User: The target is a Rosaceae chloroplastic-like polyphenol oxidase, possibly one domain of it: MSETPPAFGESEAYAAAESTSKKVVELTEFPITMDSVISVTVPRPKKCRTKEEKEEEEEVLAIQGIEFVADELVKFDVHVNDDEDDLSRPDNSEFAGSFVYLPHRRKTVTTSLRLGITDLLDDLGADEDDSIKVTLVPKCVKRPVTIGKLKIEFLK

The starting design is a 74-residue minibinder: GIPTEAQTEAMFERTIRLTREAMARAGVRDVDLDDPEIRRALYEIADQALRYKARMTIYVDEDGYVFVTLESAN

A model of the two together, with the target as the first chain:
Amino acid sequence: MSETPPAFGESEAYAAAESTSKKVVELTEFPITMDSVISVTVPRPKKCRTKEEKEEEEEVLAIQGIEFVADELVKFDVHVNDDEDDLSRPDNSEFAGSFVYLPHRRKTVTTSLRLGITDLLDDLGADEDDSIKVTLVPKCVKRPVTIGKLKIEFLK
Amino acid sequence: GIPTEAQTEAMFERTIRLTREAMARAGVRDVDLDDPEIRRALYEIADQALRYKARMTIYVDEDGYVFVTLESAN
């Protein structure tokens, strides 16, 4: 039977390269073009918040200055503490979010993505850490996509 | 868990419908939801929403640009 969905299997070469190699960067290198899997350590403003503080304000990973030409689809995923060597959590849910832009016109888009991560960090056992590792995984990026800045902030 | 093909197909159809509705509310008519590349991306994000139990947001910004995002709801 050779009638498997062809489009998803045909991107395997991209997925394999993206899943096996990462470019580790520093926050000072931003703005940066996401032309490979990118990993960066991002400091947290405060760790070990009380239950009341966590209920009052959400901890948010802010991915700002996402800039691209609007005539092509853009898709990338965001992971937190994506460490294949951490055997204590072999199937952990490090997935933080995904971004998809649906193309319609030739213009440059500048936008942002904000991801609430309070519960995710608790589930990952990372609430006691001063920082987290953020990994950006391009899934469909045919033209340059620039990421201006990453930071963690608290929002009411 | 890993969603079944039937579950992903159902979520995909819901994602298409909701995207079309969001576009209609915003007066956006020039994104082709029949485009195979767009459908493939929406199929994948629908699968991810189920696999990661993530909250999906479909929105059109003030300039008419259409986005679909997932946020972990763990």

Where does it sit?

Advisor: Its second strand pairs with the target's backbone between A96 and L102. Its second helix lies over target L73, K75 and V100, and a binder loop meets target H104. All structures and outcomes here are computed predictions, not laboratory measurements.

User: The first variant combines D30E and A41V. Binder D30 hydrogen-bonds to target H104 and forms a salt bridge with R105, while binder A41 touches target L73. How should it rank against the start?

Advisor: Above it in predicted binding, so it becomes the incumbent, the design to build on. E30 keeps only packing against target H104, while V41 reaches target L73, K75 and V100. Valine may fill space that alanine leaves open, but neither substitution can be credited alone.

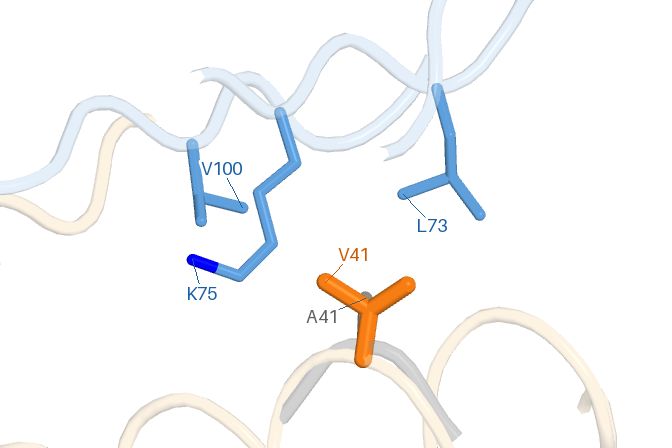
A41V beside target L73, K75 and V100, with the old side chain gray, the new orange and target residues blue. Dashes in these pictures mark polar contacts in a single prediction; the text follows the consensus of the predictions, so the two can differ.

User: Binder L70 rests against target F95 and S98. Should we expect L70H to improve things?

Advisor: No, expect a decline. Histidine keeps the backbone pairing, touches target F95 and G97 and adds a hydrogen bond to S98. A polar ring probably suits this spot less than leucine does.

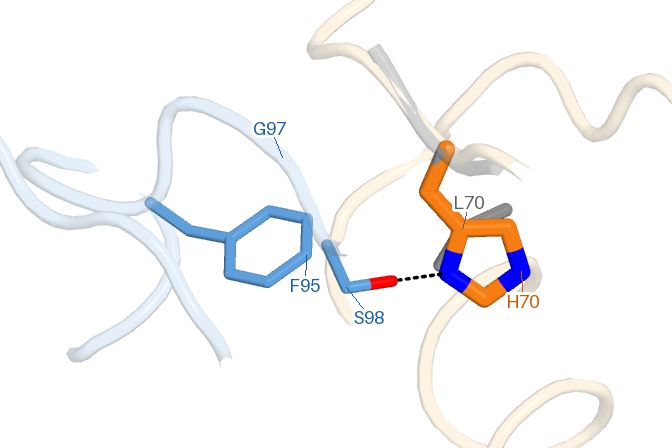
L70H with target F95, G97 and S98.

User: Binder Q48 hydrogen-bonds to target K75 and D77; binder E71 touches target L115 and bonds to G116's backbone. Which binds more strongly, Q48N with E71N or the incumbent?

Advisor: Neither; the predictions look equivalent. N71 preserves both contacts, while the shorter N48 only grazes target K75, suggesting the lost hydrogen bonds matter little.

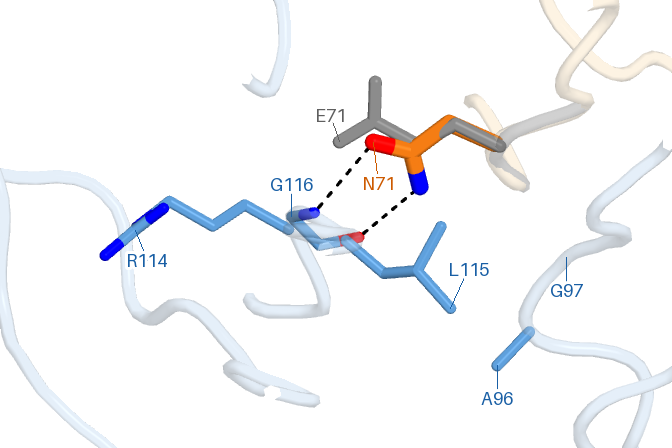
E71N with target L115 and G116.

User: Binder K53 has no lasting target contact. Is K53R predicted to strengthen or weaken binding?

Advisor: Predicted binding stays about the same. Arginine also finds no steady partner, which may explain why, although binder E30 gains a salt bridge to target R106.

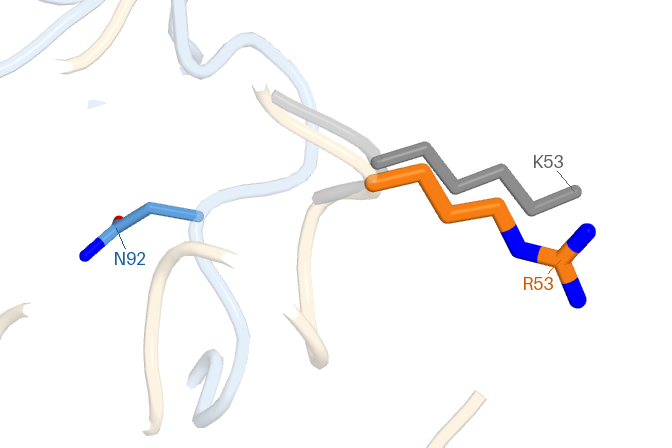
K53R with target N92.

User: Binder E44 touches target K75, pairs with K139 and lies near the like-charged D77. Binder Q48 bonds to target K75 and D77. Where does E44D with Q48L rank?

Advisor: Level with the incumbent, as modelled. Both new residues merely brush the target. Reduced repulsion may offset the lost polar contacts.

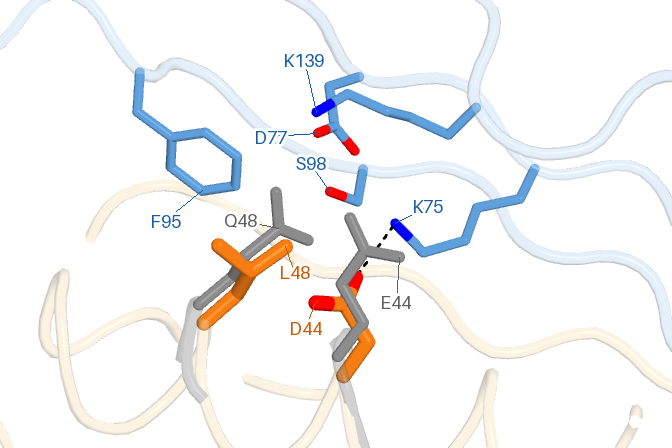
E44D and Q48L with target K75, D77 and K139.

User: Would E44R, reversing the charge that pairs with target K139, improve the binder?

Advisor: No, expect no meaningful change. Arginine still lies against target K75 but now faces a like charge in K139, so that salt bridge seems dispensable.

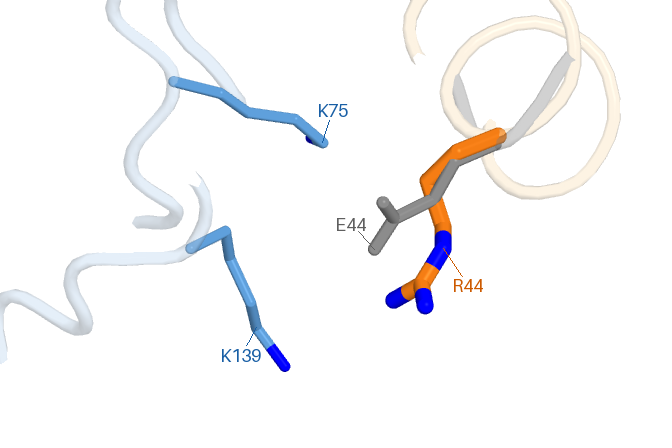
E44R with target K75 and K139.

User: Binder E30 leans on target H104. Which is stronger, E30F or the incumbent?

Advisor: They are computed to be equivalent. Phenylalanine touches the same histidine, apparently gaining nothing from being aromatic.

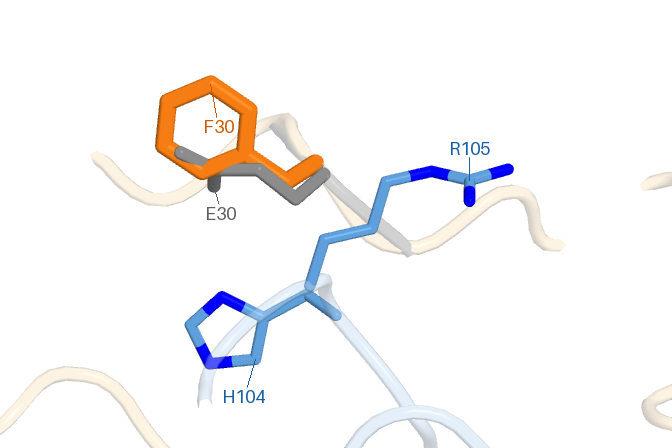
E30F with target H104 and R105.

User: Binder V66 meets target L102 through both backbone pairing and packing. Does V66W strengthen or weaken binding?

Advisor: It is predicted to weaken it. Tryptophan keeps those contacts, but binder F67 loses target T111 and binder T69 loses target F99. The bulky ring may disturb the strand's fit.

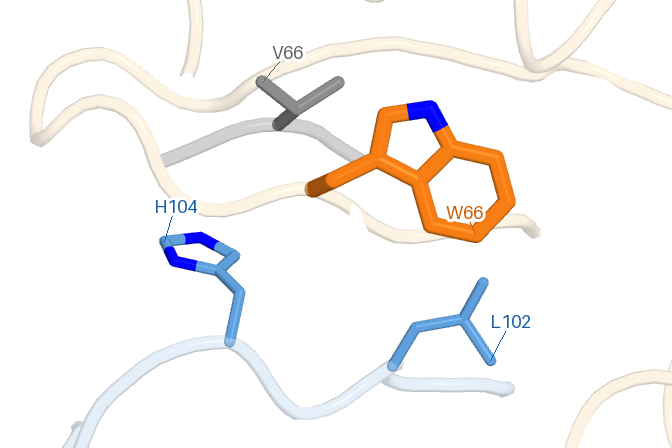
V66W with target L102 and H104.

User: Binder V28, in a loop, makes no consistent target contact. How should V28N rank?

Advisor: Above the incumbent in the predictions, and it is carried forward. N28 only skims target H104, but binder E30 gains a hydrogen bond to that histidine, and binder D63 a salt bridge to target K107. Asparagine may help indirectly by settling the loop.

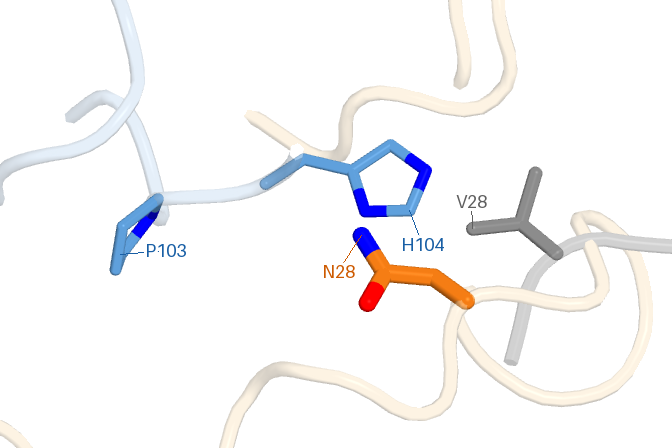
V28N with target P103 and H104.

User: The binder's terminal N74 hydrogen-bonds to target D123. Should N74Q bring an improvement?

Advisor: No real change is expected. Glutamine loses the bond and lightly touches target D119, L120 and D123. A bond at a chain end plausibly contributes little.

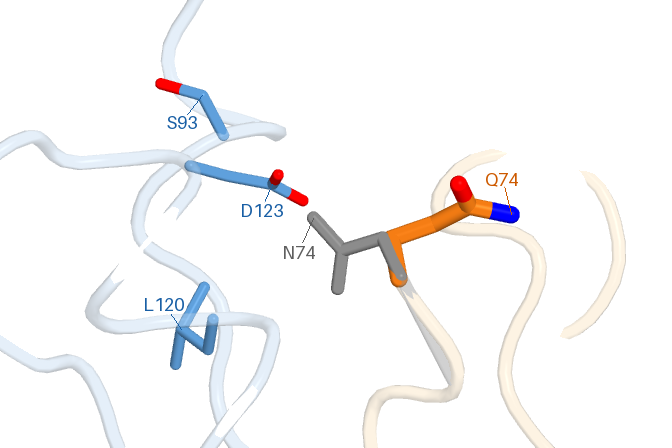
N74Q with target S93, L120 and D123.

User: Binder D63 pairs with target K107. Rank D63N against the incumbent.

Advisor: The incumbent is predicted to bind more strongly. N63 has no steady contact, binder Y65 loses target K107, and binder N74 loses its bond to target D123. Since asparagine is about aspartate's size, the missing charge is the likely cause.

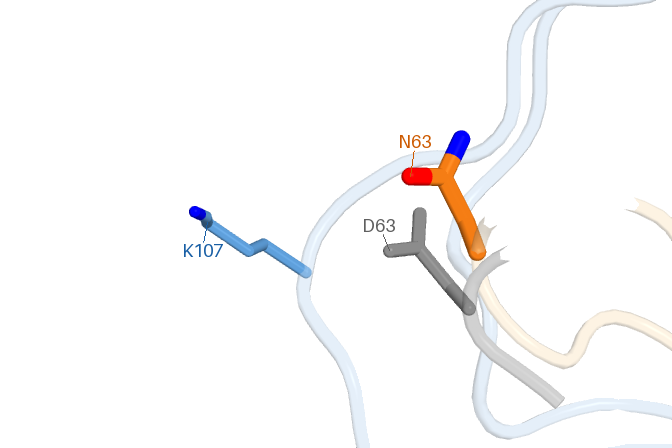
D63N with target K107.

User: Does D63E, at that same salt bridge, strengthen or weaken binding?

Advisor: Neither, by prediction. Glutamate keeps the bridge to target K107 and adds a backbone hydrogen bond to H104. Binder Y65 again loses target K107, which suggests the charge matters more than that packing.

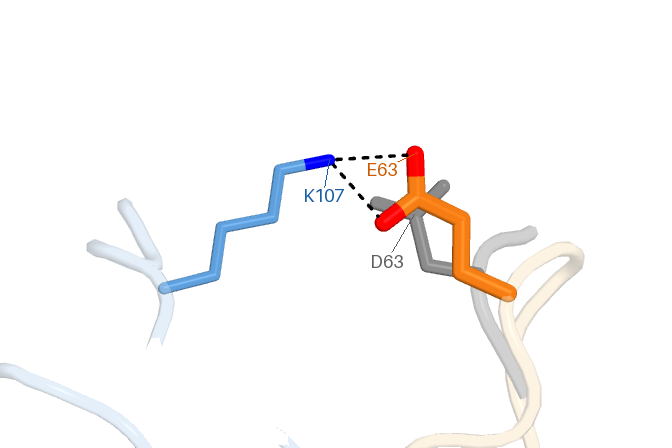
D63E with target K107.

User: How should L70M rank, replacing the leucine against target F95 and S98?

Advisor: Below the incumbent in modelled binding. Methionine keeps the same partners, so local contacts don't explain it, though binder N74 loses its bond to target D123. Leucine's branched shape may fit better than either methionine or histidine.

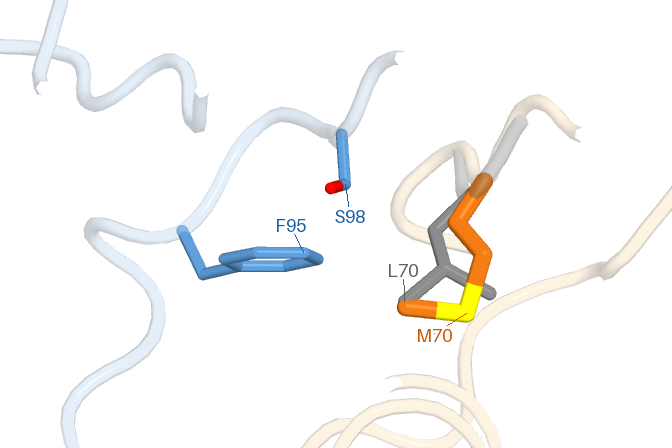
L70M with target F95 and S98.

User: Binder E30 now both touches and hydrogen-bonds to target H104. Would E30R help?

Advisor: No, expect much the same binding. Arginine retains the packing without the bond, so charge here seems unimportant.

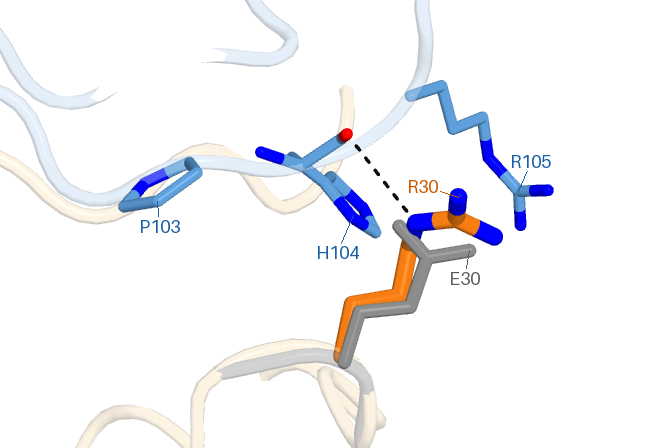
E30R with target P103, H104 and R105.

User: Binder M23, in the first helix, has no stable target contact. Which binds more strongly, M23L or the incumbent?

Advisor: The variant appears stronger in the predictions and becomes the incumbent. L23 just grazes target L102, while binder N28 gains a hydrogen bond to target H104 and binder Q48 reaches target F95. Leucine may adjust the binder's internal packing, seating other residues better.

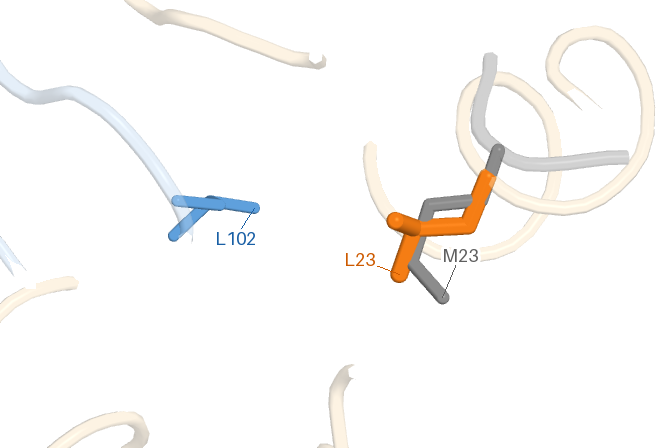
M23L with target L102.

User: Binder N28 bonds to target H104, and binder V41 contacts target L73, K75 and V100. Do N28V and V41A together strengthen or weaken binding?

Advisor: They are predicted to weaken it. V28 loses the hydrogen bond, A41 reaches only target L73, and binder D63 loses its salt bridge. Either substitution, or both, could be responsible.

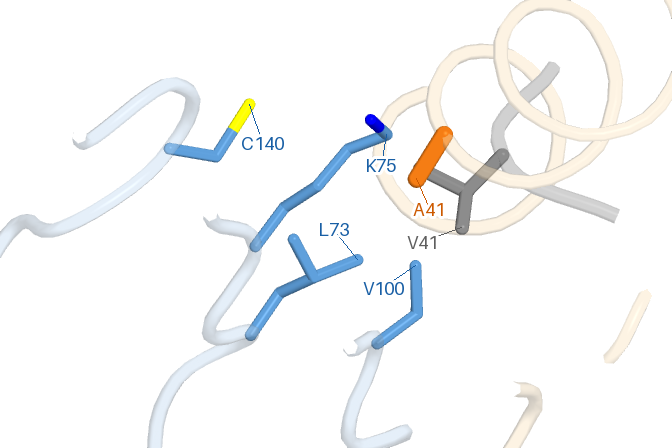
V41A with target L73, K75, V100 and C140.

User: Binder E30 bonds to target H104. Binder Y65 touches target A70, Y101, H104, K107 and V109 and bonds to R105's backbone. Where does E30D with Y65N rank?

Advisor: Level with the incumbent in predicted binding. D30 keeps its bond, N65 contacts only target Y101, with a hydrogen bond, and binder D63 loses its bridge. New contacts, including a bond from binder N28 to target P103's backbone, may compensate.

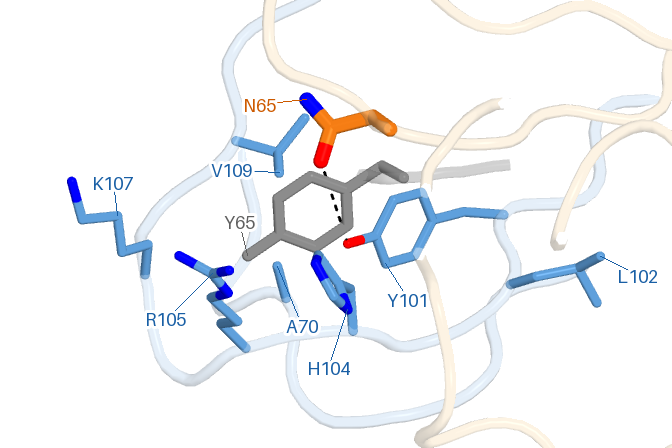
Y65N with target A70, Y101, H104, K107 and V109.

User: With binder N28 bonded to target H104, and binder E44 meeting target K75 and K139, should we expect N28V plus E44D to improve the design?

Advisor: No, a decline is expected. V28 loses steady contact, D44 only brushes target K75, and the salt bridges to target K139 and K107 disappear. N28V is the likelier cause, since V28N helps on its own and other variants at position 44 rank level.

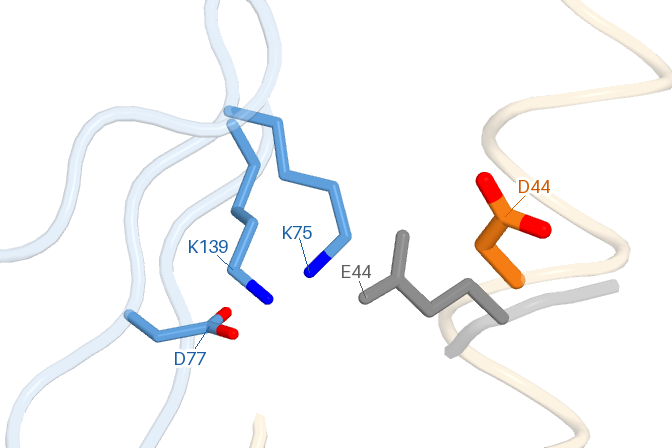
E44D with target K75, D77 and K139.

User: Which design is best overall?

Advisor: The one carrying M23L, V28N, D30E and A41V: GIPTEAQTEAMFERTIRLTREALARAGNREVDLDDPEIRRVLYEIADQALRYKARMTIYVDEDGYVFVTLESAN

Its predicted binding is far better than the starting design's, and its interface is modelled with confidence.

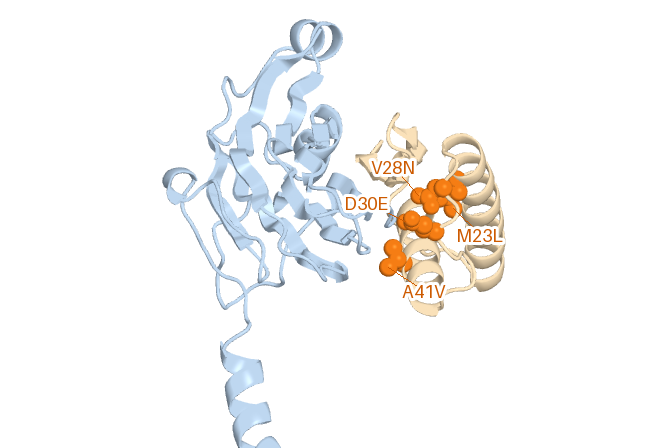
The final complex, with the target pale blue, the binder pale orange and side chains that differ from the start as orange spheres.

User: What does this target want from a binder?

Advisor: The predictions favor a strand paired to target A96 through L102 by binder positions 66, 68, 70 and 72, with compact valine at 66 and leucine at 70. Around target L102 and H104, they favor asparagine at binder 28 and leucine at 23. An acid at binder 63 suits target K107. Valine at binder 41 covers target L73, K75 and V100, though its benefit is never isolated.

Binder positions 30, 44, 48, 53, 65, 71 and 74 appear to tolerate the substitutions tried, some only assessed in pairs. The predictions argue against tryptophan at 66, histidine or methionine at 70, neutralizing 63 and returning 28 to valine.